Designing a helical minibinder against glutaredoxin-5

An exposed aromatic ring offers a binder something greasy to cover, but covering it can also cut nearby charges and backbone groups off from water. That was the problem at this site on mitochondrial monothiol glutaredoxin-5 from Chytridiomycetes, where a phenylalanine sat among loops and charged side chains. All structures and binding effects here came from computation, not measurement.

The target sequence: MNPSRNLFRLSSRVTAFSPIRTQAPIVWRRNLSDELKSKIDKAVKEHDVLVFMKGNKEAPQCGFSRAVVQVLQIQGVQDFKTVNVLADDEVRAGIKEYTSWPTIPQVFVKGEFVGGCDIMINMHQSGELDQLLRDKGVIKAEQGEQGTEAA

The starting binder: ESEEERRRRKERKRRMYLREFNNMVRIVREMIEEAIEEGKSDEEIAKLFDDGLEEMDDIREAWKEAMQ

Predicted structure:
Amino acid sequence: MNPSRNLFRLSSRVTAFSPIRTQAPIVWRRNLSDELKSKIDKAVKEHDVLVFMKGNKEAPQCGFSRAVVQVLQIQGVQDFKTVNVLADDEVRAGIKEYTSWPTIPQVFVKGEFVGGCDIMINMHQSGELDQLLRDKGVIKAEQGEQGTEAA
Amino acid sequence: ESEEERRRRKERKRRMYLREFNNMVRIVREMIEEAIEEGKSDEEIAKLFDDGLEEMDDIREAWKEAMQ
């Protein structure tokens, strides 16, 4: 027997989930909290490649984010991790403060900020991205060939 | 931070934001030119404009915050 689940989804009637603004002033937008900084720092160091982007790997919501995903896939980075900044405004603001970079996407390799869309595309086209990923051990040298100059 | 150091920091951020703005304009134009050449729909092209506008708005907001 199927109950009428979700018939009206009163949640969609949505009260103005009124974003009850906290009355206590905070300076989060100018001062990255120590807690958030620590979480971002840990996340970028725990993954070989971490991308802060709009959308997710399967459904990028911005052409710039999609371009970075495509570049990483072409380079053979199959298991990079992503953080959808559209899902969390504090993370979106926090990552921009963490890097002092104003736009999305933002790409980290082995805990170091590499750049956004423009930089990733340029490094891909020049071969520098391939070299960086091999030098950092993110992708394997082709069985001792190393592609280029890595030993 | 001295007053002079704060002024220099704001000037560096201002130059960085303008450079990123110029980069976004260039990338948006290139993506739109490619989309036109590939025969993408007007809706798909409008989305590329919207994407660029969103990033430029983020730069504007960063500028406002940095100038406080």

The 68-residue binder met the target with two helices. Every edit was to the binder, and each trial was built on and compared with the running best, initially the starting design.

Trial 1 put lysine in place of Glu20 and serine in place of Asp51. Glu20 had lain against the target's Trp101, Pro102 and Thr103, hydrogen bonding to the threonine. Asp51 had touched the target's Cys62 and Phe64 and hydrogen bonded to its Gly63 backbone. By the model, the variant was far less likely to bind. It had no reliable placement, and either edit could have been responsible.

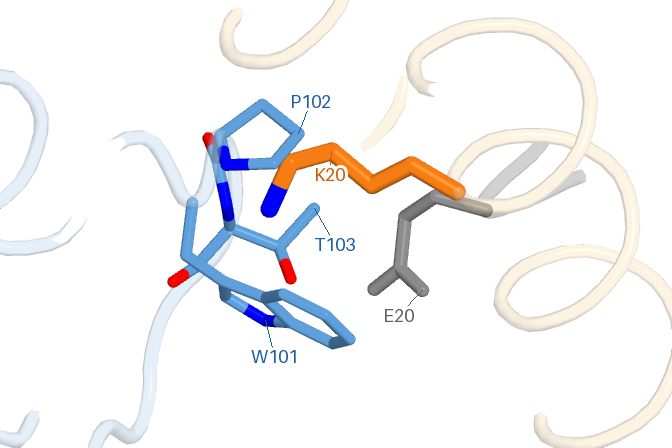
Lysine in place of Glu20, overlaid by target Trp101, Pro102 and Thr103, with the old side chain gray, the new orange and the target's residues blue. Each close-up shows one of several predicted models, with close polar atoms joined by dashes; the text goes by what most predictions agree on, which may be fewer bonds.

Trial 2 tried proline alone in place of Asp51, the partner of the target's Gly63 backbone. Predicted affinity was far lower, and the docking became uncertain. Proline cannot make that side-chain bond and probably also disturbed the second helix.

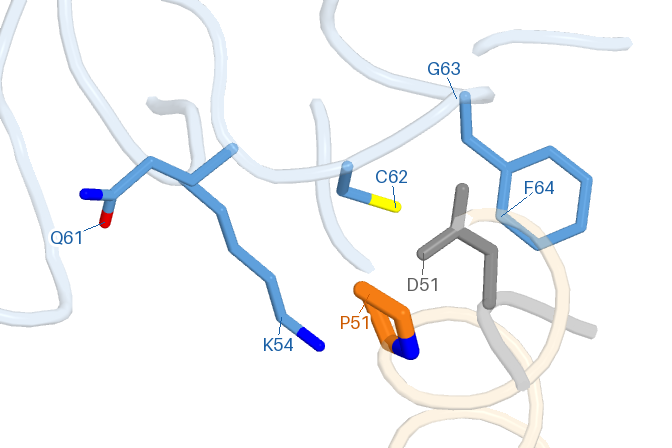
Proline in place of Asp51, near target Cys62, Gly63 and Phe64.

Trial 3 put isoleucine in place of Tyr17, glutamine in place of Met24 and tyrosine in place of Val28. Tyr17 had touched the target's Pro102, Met24 its Phe64 and Thr103, and Val28 its Phe64. The trio scored far below the running best, with no dependable binding geometry. Crowding by the bulky Tyr28 was one possible cause.

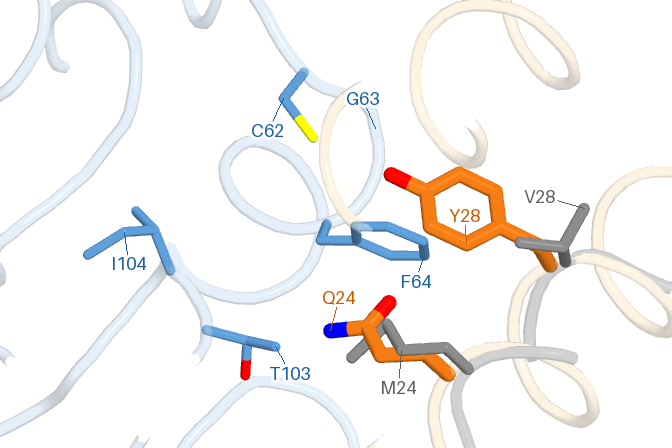
Glutamine in place of Met24 and tyrosine in place of Val28, overlaid by target Phe64 and Thr103.

Trial 4 used arginine in place of Lys47, methionine in place of Glu55 and tyrosine in place of Glu65, which had no regular partner. Lys47 had hydrogen bonded to the target's Gln61 backbone. Glu55 had touched its Phe64 and Thr103, paired with its Lys54 and bonded to its Ile104 backbone. Predicted affinity was lower. Arg47 lost contact, Met55 kept only the packing, and Tyr65 reached the target's Trp28. The binder's Glu20 also came near the target's Asp118, so repulsion may have added to the lost bonds.

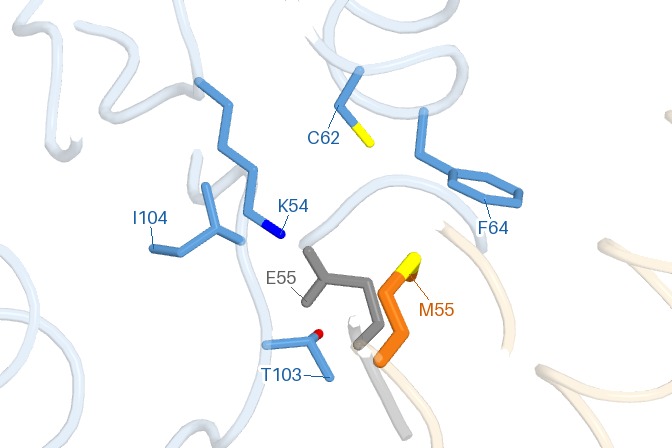
Methionine in place of Glu55, near target Lys54, Phe64, Thr103 and Ile104.

Trial 5 put leucine in place of both Arg26 and Lys47, and phenylalanine in place of Asp58. Arg26 had formed a salt bridge with the target's Asp118, Lys47 had bonded to its Gln61 backbone, and Asp58 had paired with its Arg92 and Lys96. The model judged binding far less likely and could not place the binder securely. Removing so many polar links together plausibly explained it.

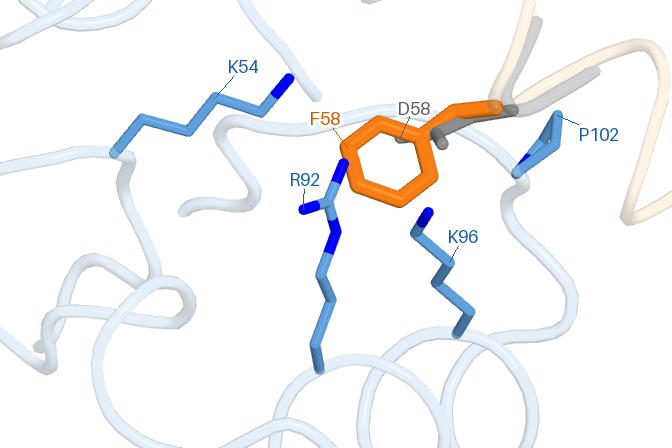
Phenylalanine in place of Asp58, overlaid by target Arg92 and Lys96.

Trial 6 placed lysine where Met31 had rested against the target's Phe64. This scored far below the running best, leaving no trustworthy complex. Lysine is similarly long and flexible, so the likely cost was bringing a charge into a nonpolar contact.

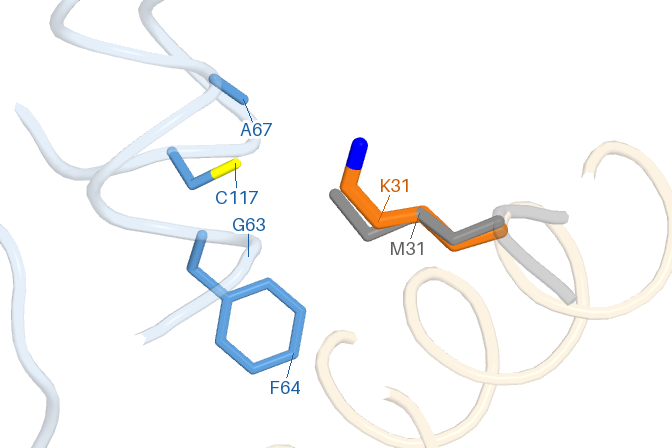
Lysine in place of Met31, overlaid by target Gly63 and Phe64.

Trial 7 put leucine in place of Tyr17, by the target's Pro102, and methionine in place of Glu20, along its Trp101, Pro102 and Thr103. Predicted affinity was higher, and the pair became the running best. Met20 touched the same three residues without the hydrogen bond, while Leu17 only grazed the proline. The binder's Ile27 gained the target's Ile121, and its Ala62 gained Pro102. Its Met24 lost Thr103, and its Glu55 lost both polar links. Methionine probably suited the tryptophan and proline better than a carboxylate, though neither edit was tried alone.

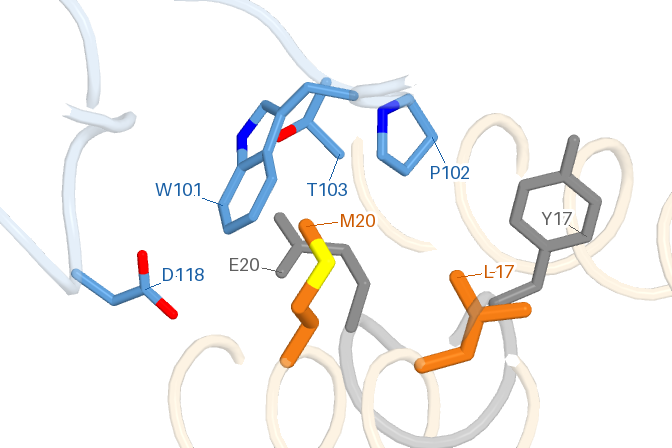
Methionine in place of Glu20 and leucine in place of Tyr17, near target Trp101, Pro102 and Thr103.

Trial 8 tried alanine in place of Gly52, which had only brushed the target's Phe64. It scored about level and was not kept. The methyl group met the ring, the binder's Glu55 regained its polar links, and its Ile59 touched the target's Thr103. The contacts did not explain why this brought no gain.

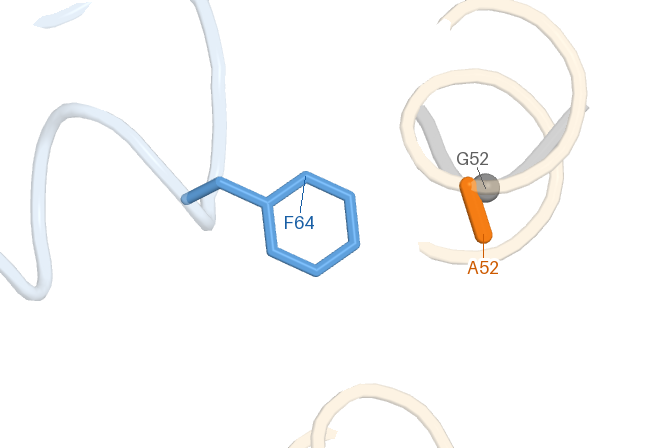
Alanine in place of Gly52, beside target Phe64.

Trial 9 put leucine in place of Asp51, the partner of the target's Gly63, and proline in place of Glu55, which lay against its Phe64 and Thr103. Binding was far less likely, by the model, and no convincing arrangement emerged. Losing the aspartate's bond or distorting the helix could each have done it.

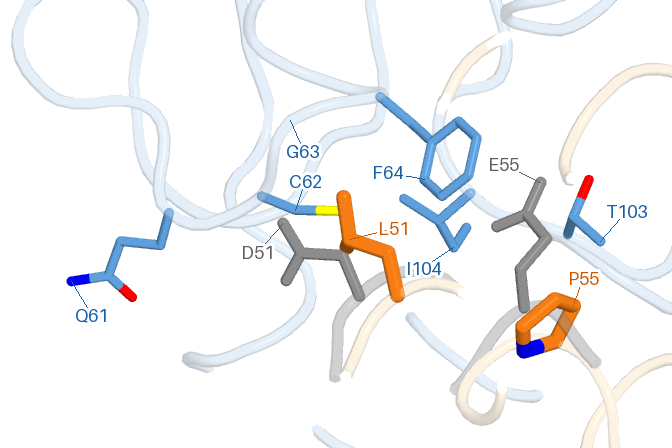
Leucine in place of Asp51 and proline in place of Glu55, overlaid by target Gly63, Phe64 and Thr103.

Trial 10 put glutamine in place of Glu55, which still touched the target's Phe64 and Thr103 but lacked its salt bridge. The variant scored above the running best and replaced it. Gln55 kept that packing and hydrogen bonded to the target's Ile104 backbone. Shedding an unpaired charge beside an aromatic ring was a likely benefit.

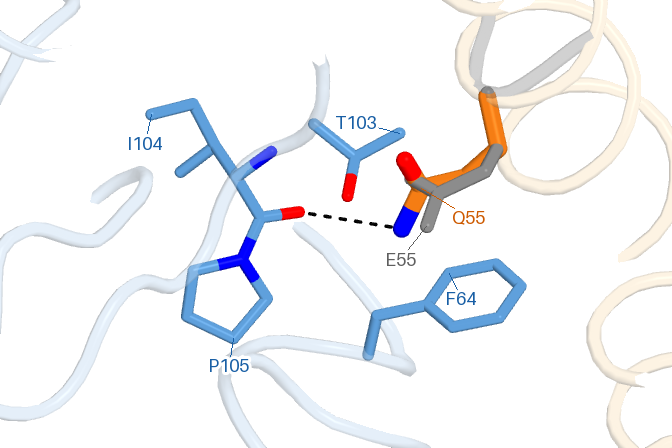
Glutamine in place of Glu55, near target Phe64, Thr103 and Ile104.

Trial 11 tried lysine in place of Glu65, which had no lasting contact with the target. Predicted affinity was essentially unchanged, and the edit was dropped. Lysine found no partner either, so the charge here seemed to matter little.

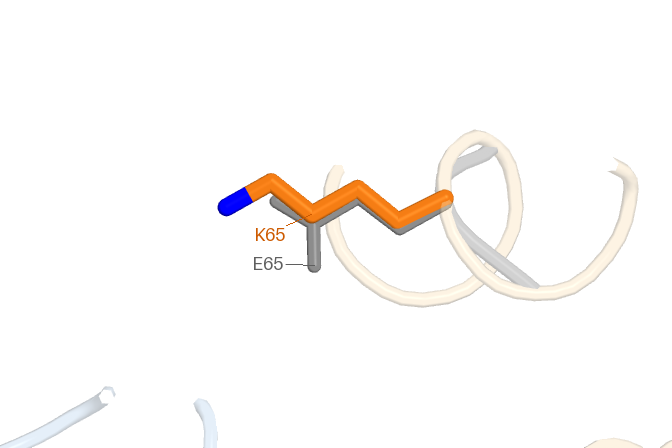
Lysine in place of Glu65, overlaid, with no target residue near enough to draw.

Trial 12 put phenylalanine in place of Asp58 and lysine in place of Ala62. Asp58 had paired with the target's Lys96 and touched its Thr103, and Ala62 had met its Pro102. Predicted affinity fell far lower, with the binder's position unresolved. The edits removed an acid and added a base, which plausibly suited the target's lysine poorly.

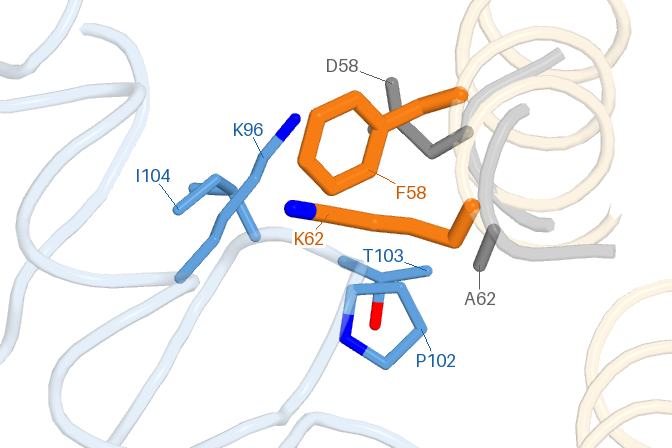
Phenylalanine in place of Asp58 and lysine in place of Ala62, overlaid by target Lys96 and Pro102.

Trial 13 used asparagine in place of Met24, glycine in place of Val28 and leucine in place of the binder's Lys64. The first two had touched the target's Phe64, while the lysine had no regular partner. The model found this design more likely to bind, making it the running best. Asn24 still met the ring, Gly28 hardly did, and Leu64 stayed clear of the target. The binder shifted, its Ile59 gaining the target's Thr103 and its Asn23 losing a hydrogen bond to Asp118. Smaller side chains may have let it settle better, but no edit was isolated.

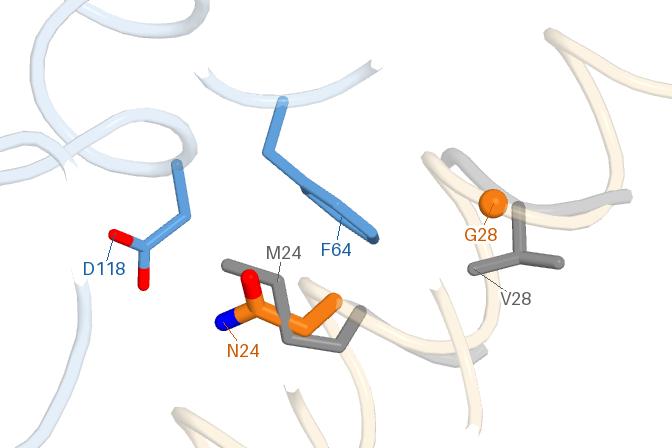
Asparagine in place of Met24 and glycine in place of Val28, overlaid by target Phe64 and Asp118.

Trial 14 put arginine in place of Lys13, methionine in place of Gln55 and alanine in place of Glu61. Only Gln55 had engaged the target, at Phe64, Thr103 and the Ile104 backbone. Predicted affinity held about steady, and the running best stayed. Met55 kept the packing without the bond, and Ala61 made no contact. Arg13 bonded to the target's Ser100 backbone, and the binder's Asn23 and Asn24 gained contacts with its Asp118, to no net benefit.

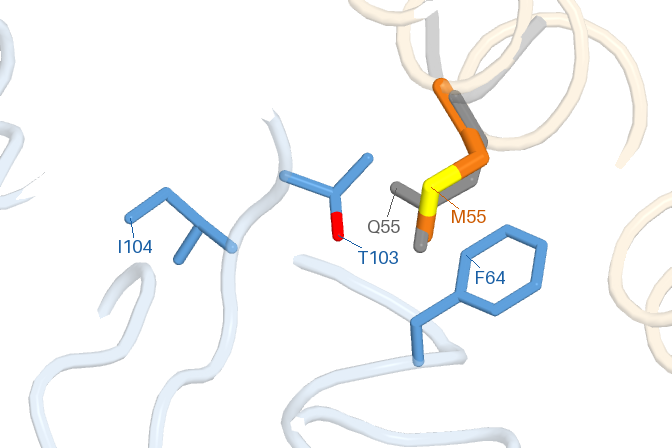
Methionine in place of Gln55, near target Phe64, Thr103 and Ile104.

Trial 15 tried leucine in place of Met31, which touched the target's Gly63 and Phe64. It scored about the same and was not adopted. Leu31 met only the glycine, suggesting that staying nonpolar mattered more than reaching the ring.

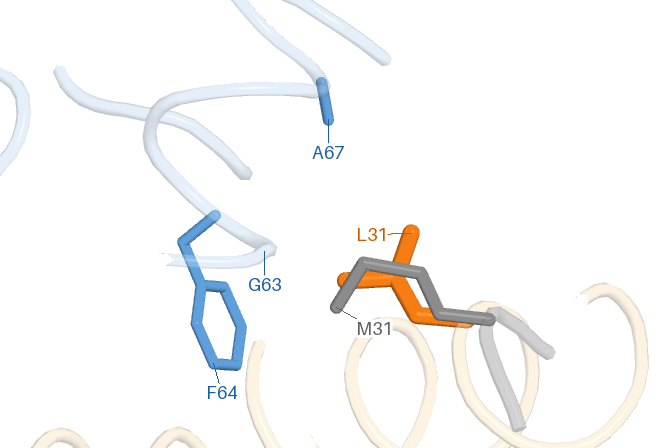
Leucine in place of Met31, near target Gly63 and Phe64.

Trial 16 combined tryptophan in place of Phe21, methionine in place of Gln55 and alanine in place of Glu61. Again only the glutamine had held the target, including its Ile104 backbone. The model saw no real difference, so nothing carried forward. Met55 kept its packing, while Trp21 and Ala61 found no partner. New contacts from the binder's Met20 to the target's Thr103, and Asn24 to Asp118, apparently added little.

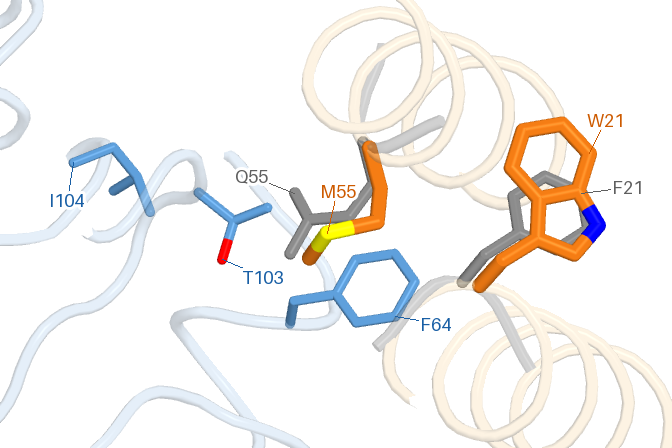
Methionine in place of Gln55 and tryptophan in place of Phe21, overlaid by target Phe64, Thr103 and Ile104.

Trial 17 isolated methionine in place of Gln55, the partner of the target's Ile104 backbone. Predicted affinity was about equal, and glutamine stayed. Methionine covered the target's Phe64 and Thr103 without the hydrogen bond, suggesting that an uncharged side chain of this length was enough.

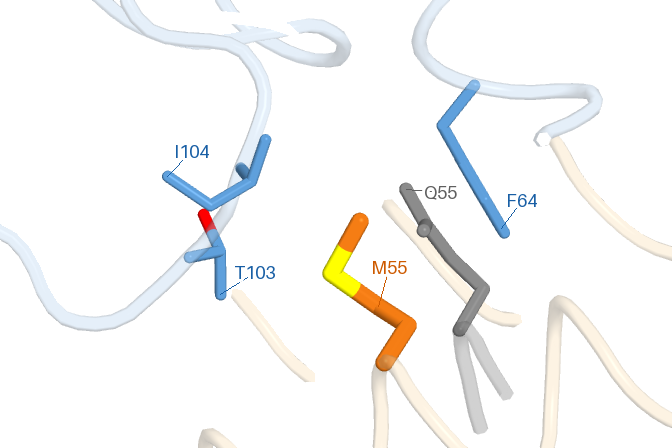
Methionine alone in place of Gln55, beside target Phe64, Thr103 and Ile104.

Trial 18 put leucine in place of both Met20, against the target's Trp101 and Pro102, and Asn23, against its Asp118. The pair scored below the running best and was discarded. Both leucines kept the same partners, so the contacts gave no explanation, though a greasy group beside the aspartate may have been costly.

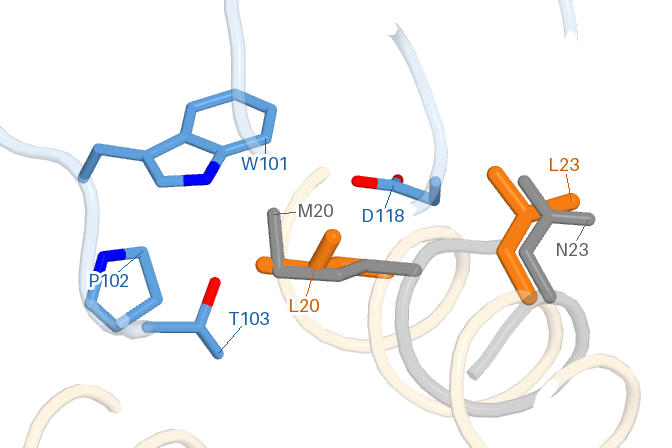
Leucine in place of Met20 and Asn23, near target Trp101, Pro102 and Asp118.

The overall best was the design from trial 13, carrying Leu17, Met20, Asn24, Gly28, Gln55 and Leu64. It scored far above the start and had a confidently predicted interface.

Its sequence: ESEEERRRRKERKRRMLLRMFNNNVRIGREMIEEAIEEGKSDEEIAKLFDDGLEQMDDIREAWLEAMQ

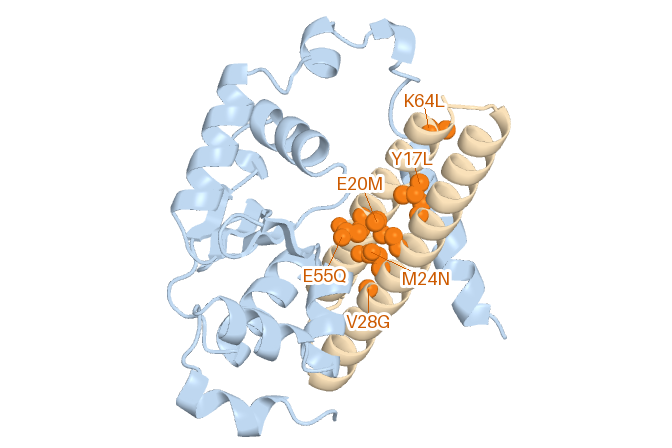
The whole final complex, with the target pale blue, the binder pale orange and side chains that differ from the start as orange spheres.

The predictions favored surrounding the target's Phe64 with largely uncharged side chains: binder Ile27, methionine or leucine at 31, and glutamine or methionine at 55. Small residues at binder positions 24 and 28, and methionine at 20 against the target's Trp101 and Pro102, were also favored, though only within combined edits.

Around that center, the best design kept polar links from binder Lys47 and Asp51 to the target's Gln61 and Gly63 backbones, and from binder Glu54 and Asp58 to the target's Lys54 and Lys96. Every variant replacing Lys47, Asp51 or Asp58 scored lower, usually with other edits present, and Glu54 went untested. The predictions argued for keeping those links, and against a positive charge at binder position 31 or proline in the second helix's binding face.